Engineer: The binder covers a surface of strands, helices and loops on a DUF5659 domain-containing protein from the Microgenomates group.

The target sequence is: MDKQYKTKDIFEAAWIYSQNIPLLWLEPDGRYFWFVFENKSIVEPLASQYWSQKAEGNIKQFVNSLKTLKDLIFSQKGEWRENSK

The starting nanobody is: QVQLVETGGGLVQPGGSLRLSCTASGFIFSSDSMNWVRQAPGKGLEWLSGISSDGDDISYADSVKGRFTISRDNAKNTLYLQMNSLQPDDTAVYFCARYSNTYSGGRPSVKYYWGQGTQVTVSS

Structure prediction before any mutation:
């Protein structure tokens, strides 16, 4: 059974990340990145809560998670550009 | 001091096989996800495969699925890439990459580290 949960939506990813679910890696997909999380069985209910507008949590923790993921994407684009030359 | 050292590259004929190794030091290898990426001559980086810290979650790029196998030996601090059915298009420098998730003062941090690479050349 696949244990990974993937999303391209940074806000959904930030919600999941804010709930202390480890980010495994980013997968490049052309112009975009997939955020890859482990523990699919735990993540799917969290994603459902987010999309159904029932997610509840610390707003500052969510904002910090969103900033972290945005910084990661920016850093990854720099790393990919630098190595690609 | 984080170090990632890739070995096992070389010249191989089309259809051949190689096994790459990446020896890690300077961090707790068993706590981090690891990836393989490659860069072909004159091209950008291509993500190939990822493996979770315990080895239970594995993913492959479509271009290598079925031909390449990622694995890790946490007791030896070593990441592997078994490459079968190699073709000229697989010619590239291959890098292992480490994803590090840490928390400091309640703030999450993600950092990505690269090795020096090992050359793989597939030619008749």
């Amino acid at each position: 059974m696949d244990k990974q949960y993937k999303t391209k939506d940074i806000f959904e990813a930030a919600w999941i990340y804010s709930q202390n679910i480890p980010l495994l890696w980013l997968e490049p997909d052309g112009r975009y990145f997939w955020f890859v999380f482990e523990n699919k069985s735990i993540v799917e209910p969290l994603a459902s809560q987010y999309w159904s507008q029932k997610a509840e949590g610390n707003i500052k923790q969510f904002v910090n998670s969103l900033k972290t993921l945005k910084d990661l994407i920016f850093s990854q684009k720099g790393e990919w550009r630098e190595n690609s030359k | 001091q984080v170090q990632l050292v890739e070995t096992g590259g070389g010249l191989v004929q089309p259809g051949g096989s190689l096994r790459l190794s990446c020896t890690a030091s300077g961090f707790i290898f068993s706590s981090d996800s690891m990836n393989w990426v490659r860069q072909a001559p004159g091209k950008g980086l291509e993500w190939l495969s990822g493996i979770s810290s315990d080895g239970d979650d594995i993913s492959y790029a479509d271009s290598v699925k079925g031909r390449f196998t990622i694995s890790r030996d946490n007791a030896k601090n070593t990441l592997y890439l078994q490459m079968n059915s190699l073709q000229p298009d697989d010619t590239a420098v291959y890098f292992c990459a480490r994803y590090s998730n840490t928390y400091s003062g309640g703030r999450p941090s993600v950092k990505y580290y690269w090795g020096q690479g090992t050359q793989v050349t597939v030619s008749s």

Analyst: Every structure and binding change here is a computational prediction rather than an observation. Numbering runs sequentially along each chain, without an antibody scheme, and mutations are always in the binder.

Engineer: Tyr99 in CDR3 rests against target Trp25. Does Tyr99Trp weaken or strengthen binding?

Analyst: Neither; predicted binding is steady, so Tyr99 stays. The larger ring touches target Leu23 through Leu26 and Leu72, and hydrogen-bonds to the Leu23 backbone. Binder Asn35 loses contact with Trp25, which may offset those gains.

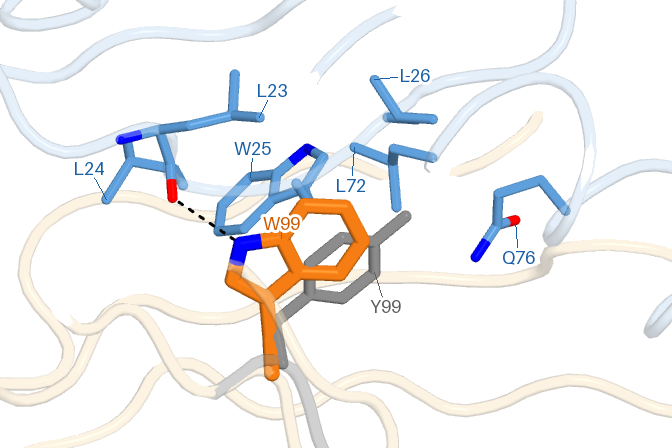
Tyr99Trp near target Leu23, Trp25 and Leu72, with the old side chain gray, the new one orange and target residues blue. The close-ups each come from a single predicted structure, whose polar contacts are dashed; the text follows the consensus of the predictions, so the two can differ.

Engineer: Asp56 in CDR2 forms a salt bridge with target Lys3. Does Asp56Lys bind better or worse than the best design so far?

Analyst: About the same in the model, so it isn't kept. Lys56 finds no lasting partner, suggesting the salt bridge contributes little.

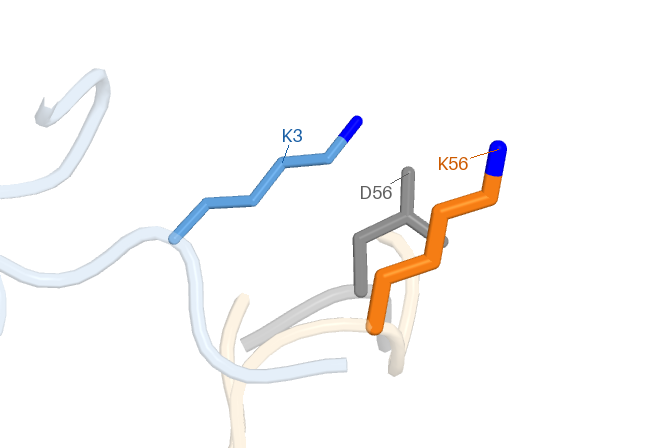
Asp56Lys beside target Lys3.

Engineer: In CDR2, the Ile58 backbone hydrogen-bonds to target Gln4, and Ser59 to target Lys6 and Glu27. Tyr99 still meets target Trp25. Does Ile58Asn + Ser59Tyr + Tyr99His reduce affinity?

Analyst: Yes, predicted affinity falls sharply, and the design is dropped. It has no reliable placement on the target, and no single mutation can be blamed.

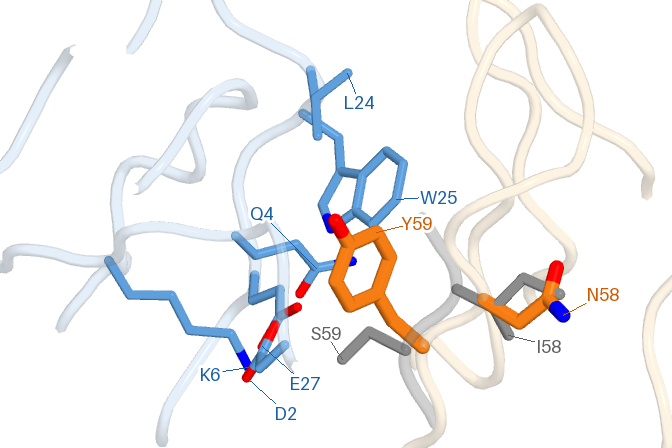
Ile58Asn + Ser59Tyr, overlaid on the earlier design's pose, near target Gln4, Lys6 and Glu27.

Engineer: Ser52 in CDR2 only grazes target Leu24, Trp25 and Glu38. Does Ser52Tyr make the binder stickier?

Analyst: No, less sticky by prediction, so serine stays. The new contacts are uncertain, but there may be too little room for a ring.

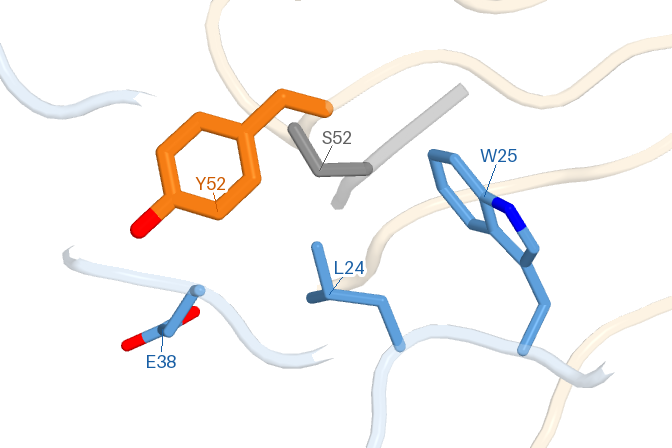
Ser52Tyr near target Leu24, Trp25 and Glu38.

Engineer: Pro108 in CDR3 lies against target Tyr17. Does Pro108Arg weaken or strengthen binding?

Analyst: It strengthens predicted binding and becomes the best design so far. Arg108 keeps that contact and reaches target Asn20, while binder framework residue Trp114 meets target Trp80. The wider coverage may explain the gain.

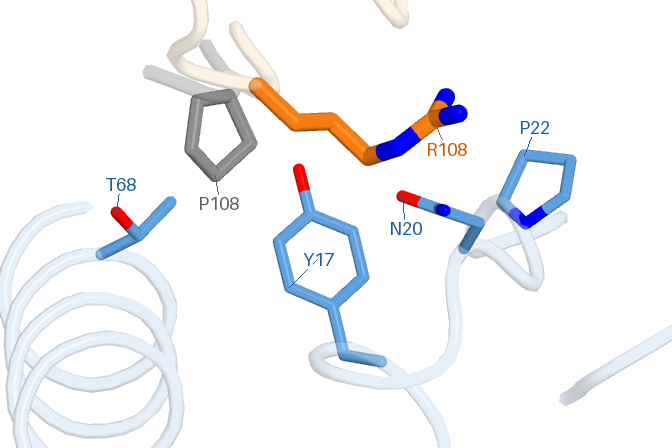
Pro108Arg near target Tyr17 and Asn20.

Engineer: Ser59 now hydrogen-bonds to target Gln4. Would a Ser59Leu design bind better or worse?

Analyst: Far worse, the model says, so it is discarded. Its contacts can't be trusted, but leucine is bulkier and has no hydroxyl, and either could matter.

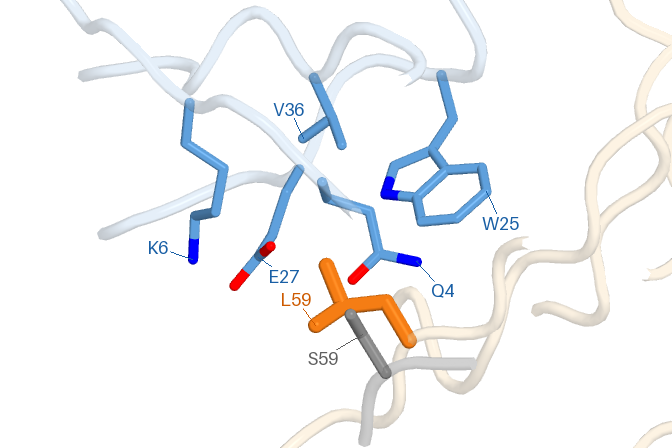
Ser59Leu near target Gln4, Trp25 and Glu27.

Engineer: Arg107 in CDR3 just brushes target Asn64, on a helix. Does Arg107Gln reduce affinity?

Analyst: No, computed affinity seems steady, and Arg107 stays. Glutamine touches and hydrogen-bonds to Asn64, perhaps merely replacing bonds to water.

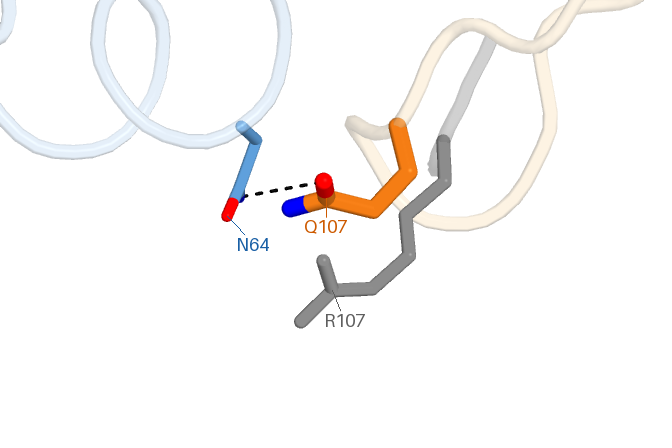
Arg107Gln beside target Asn64.

Engineer: Asp57 in CDR2 touches target Lys3 and Gln4, close to the similarly negative Glu38. Does Asp57Ser make the binder stickier?

Analyst: No, it is modelled as about equally sticky and isn't kept. Serine settles against Glu38 and leaves the other two, so reduced repulsion may be balanced by lost packing.

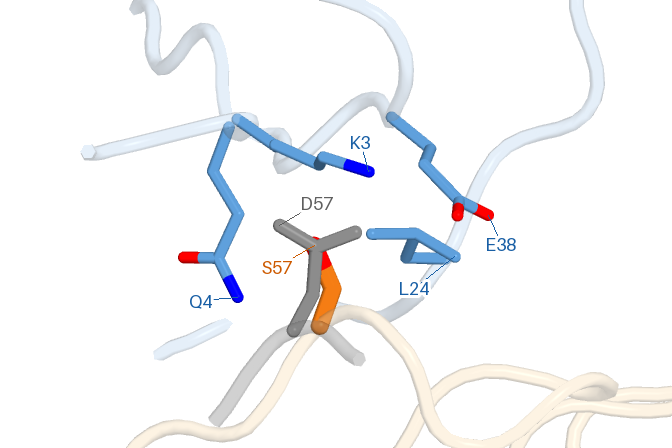
Asp57Ser near target Lys3, Gln4 and Glu38.

Engineer: Arg108 contacts target Tyr17 and Asn20. Does Arg108Asn weaken or strengthen binding?

Analyst: Neither, by prediction, so arginine remains. Asn108 hydrogen-bonds to target Asn20 and the Tyr17 backbone, and through its own backbone to target Thr68. Reaching Asn20 may matter more than carrying a charge.

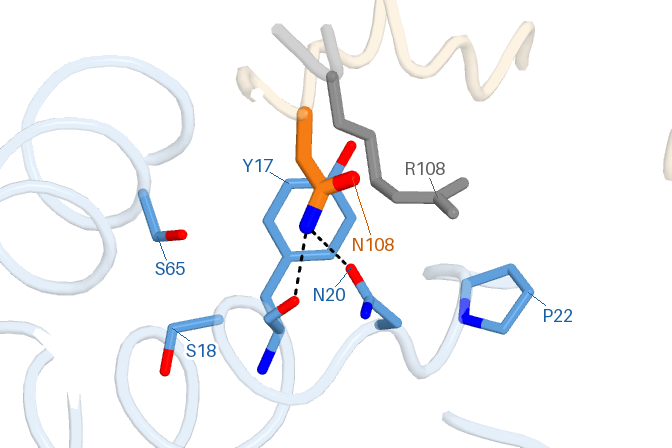
Arg108Asn near target Tyr17 and Asn20.

Engineer: Tyr112 in CDR3 leans on target Gln76. Is Tyr112Ile better or worse than the best design so far?

Analyst: Better; predicted binding improves, and the mutation carries forward. Ile112 meets Leu72 on a target helix, and binder framework residue Leu45 gains a backbone hydrogen bond with target Glu79. Pairing two hydrophobic side chains plausibly outweighs binder Tyr99 losing a hydrogen bond to Gln76.

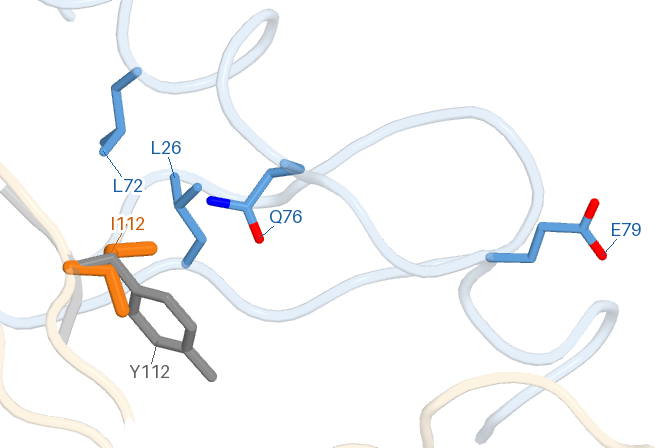
Tyr112Ile near target Leu72 and Gln76.

Engineer: In CDR3, Tyr103 has no stable contact, Arg107 touches target Asn64, and Arg108 meets target Tyr17, Asn20 and Thr68. Does Tyr103Arg + Arg107Gln + Arg108Pro reduce affinity?

Analyst: No, predicted affinity holds, and the set isn't adopted. Gln107 hydrogen-bonds to Asn64, while Pro108 trades Asn20 for target Ser65. Arg103 hydrogen-bonds to Asn20 and the Tyr17 backbone, possibly compensating for proline's shorter reach.

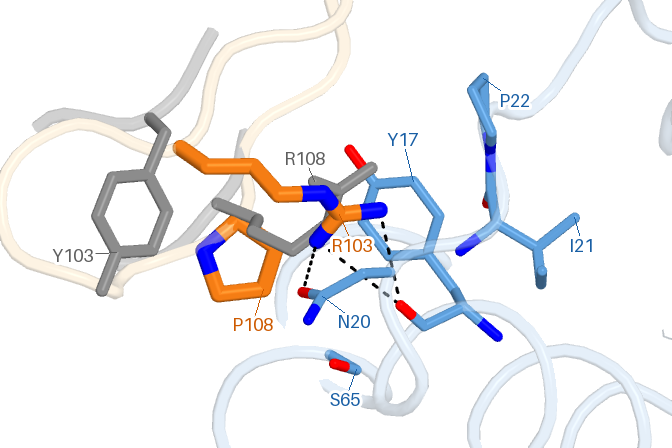
Tyr103Arg + Arg108Pro near target Tyr17, Asn20 and Ser65.

Engineer: With Ile112 in place and Arg107 against target Asn64, does Arg107Gln alone make the binder stickier?

Analyst: No, about equally sticky in the model, so nothing changes. This time glutamine has no persistent contact, suggesting Asn64 offers little.

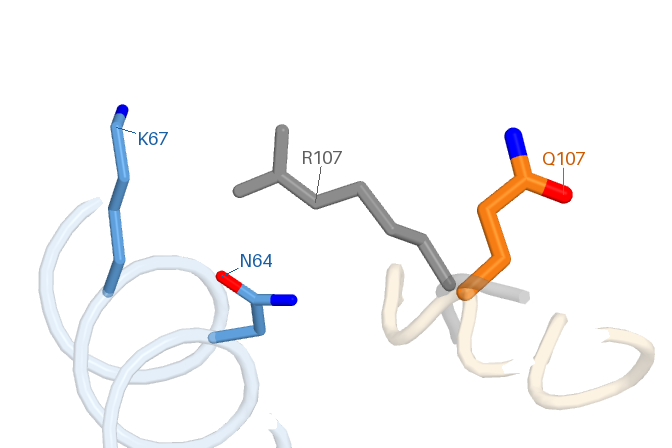
Arg107Gln near target Asn64 and Lys67.

Engineer: Ser59 still hydrogen-bonds to target Gln4. Does Ser59His weaken or strengthen binding?

Analyst: It greatly weakens predicted binding and is rejected. Histidine keeps that bond and presses against target Gln4, Trp25 and Glu27, but binder Leu45 loses its bond to target Glu79. Bulk here may shift the whole binder, which would also fit the leucine and tyrosine designs.

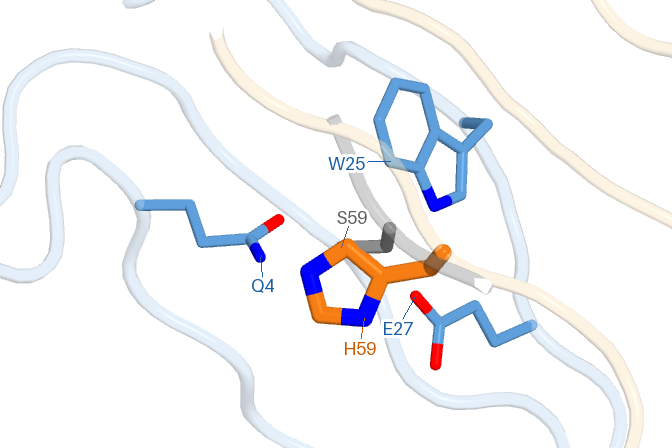
Ser59His near target Gln4, Trp25 and Glu27.

Engineer: Ser33 in CDR1 nestles against target Leu24 and Trp25, hydrogen-bonding to the Leu24 backbone. Would Ser33Asn bind better or worse?

Analyst: Worse; computed binding drops, so serine stays. Asparagine keeps those contacts and adds a bond to the target's Leu23 backbone. Binder Tyr99 loses contact with target Leu26, but that also happens in neutral designs, so the contacts don't explain the drop.

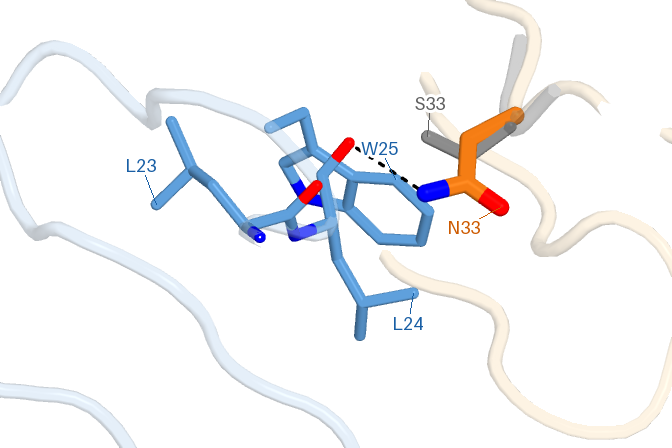
Ser33Asn near target Leu23, Leu24 and Trp25.

Engineer: Asn35 in CDR1 touches target Trp25, Asp57 meets target Lys3 and Gln4 near Glu38, and Arg107 meets target Asn64. Does Asn35Ile + Asp57Ser + Arg107Gln reduce affinity?

Analyst: No, predicted affinity increases, making this the best design so far. Ile35 lies against Trp25, Ser57 hydrogen-bonds to Gln4, and Gln107 touches Asn64. Binder Tyr99 also reaches target Leu72, and the binder's Val110 backbone bonds to target Tyr17. Isoleucine may suit the tryptophan ring better than a polar amide does. The other two mutations are neutral separately, but Asn35Ile never appears alone, so credit belongs to the set.

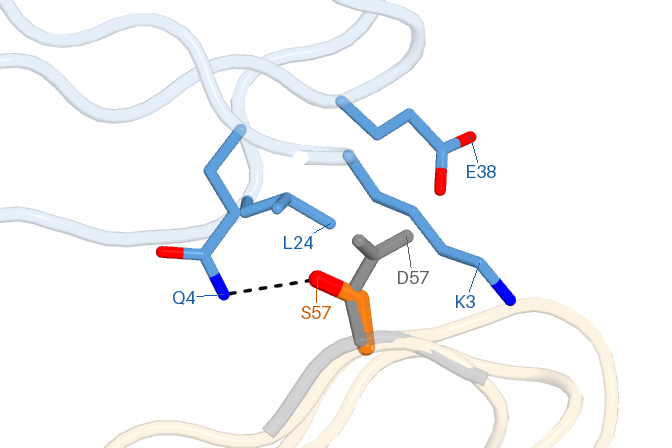
Asp57Ser near target Lys3, Gln4, Leu24 and Glu38.

Engineer: Ile112 sits against target Leu72. Does Ile112Tyr make this design stickier?

Analyst: No, it is predicted to be less sticky, so isoleucine stays. Tyrosine returns to target Gln76, and binder Trp114 loses target Trp80. That supports the value of hydrophobic contact with Leu72.

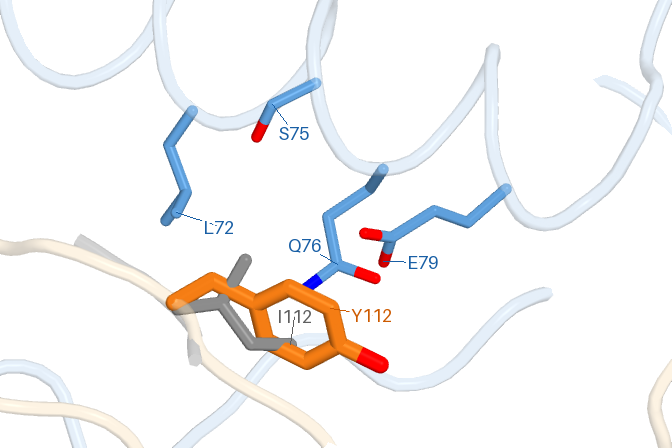
Ile112Tyr near target Leu72 and Gln76.

Engineer: Ile35 touches target Trp25, Tyr103 skims target Asn20, and Arg108 meets target Tyr17 and Asn20. Does Ile35Leu + Tyr103Asn + Arg108Leu weaken or strengthen binding?

Analyst: Neither; modelled binding is steady, and the set isn't kept. Leu35 and Asn103 match their predecessors' contacts, while Leu108 adds target Ile21 and Pro22. Leucine seems able to fill the packing roles at both 35 and 108, at least in this combination.

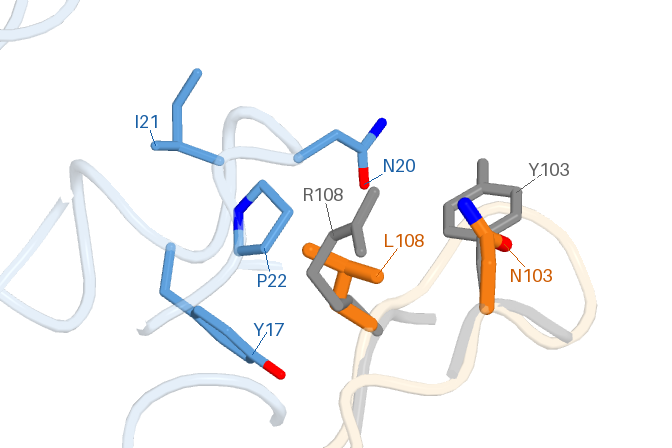
Tyr103Asn + Arg108Leu near target Tyr17, Asn20, Ile21 and Pro22.

Engineer: Which design is best overall?

Analyst: The one carrying Asn35Ile + Asp57Ser + Arg107Gln + Pro108Arg + Tyr112Ile. It is predicted to bind far better than the start, with a confidently modelled interface.

Its sequence is: QVQLVETGGGLVQPGGSLRLSCTASGFIFSSDSMIWVRQAPGKGLEWLSGISSDGDSISYADSVKGRFTISRDNAKNTLYLQMNSLQPDDTAVYFCARYSNTYSGGQRSVKIYWGQGTQVTVSS

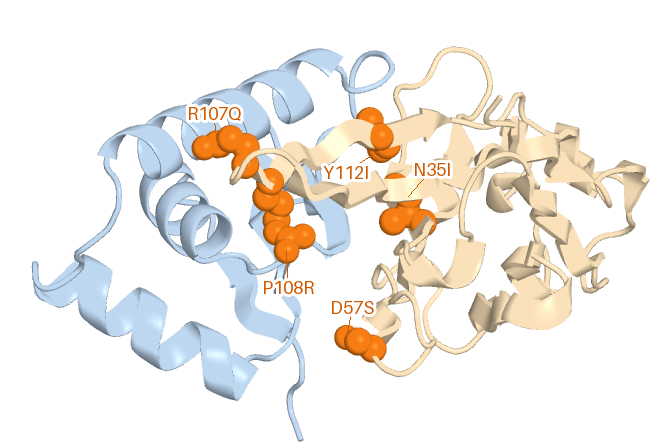
The final complex, with the target pale blue, the binder pale orange and side chains that differ from the start as orange spheres.

Engineer: What does this target want from a binder?

Analyst: The predictions favor hydrophobic cover at three sites. Target Trp25 takes binder Ile35, Trp47 and Tyr99. Target Leu72 takes binder Tyr99, Val110 and Ile112, with isoleucine preferred over tyrosine at 112. Target Trp80 sits against the binder's framework residues Val37, Leu45, Trp47 and Trp114.

They also favor a CDR3 side chain that reaches target Asn20 beside Tyr17, whether charged, polar or hydrophobic. The charges at binder positions 56 and 107 appear dispensable. Binder positions 33, 52 and especially 59 fare best as small serines, so avoid enlarging them, even where a bigger side chain adds contacts.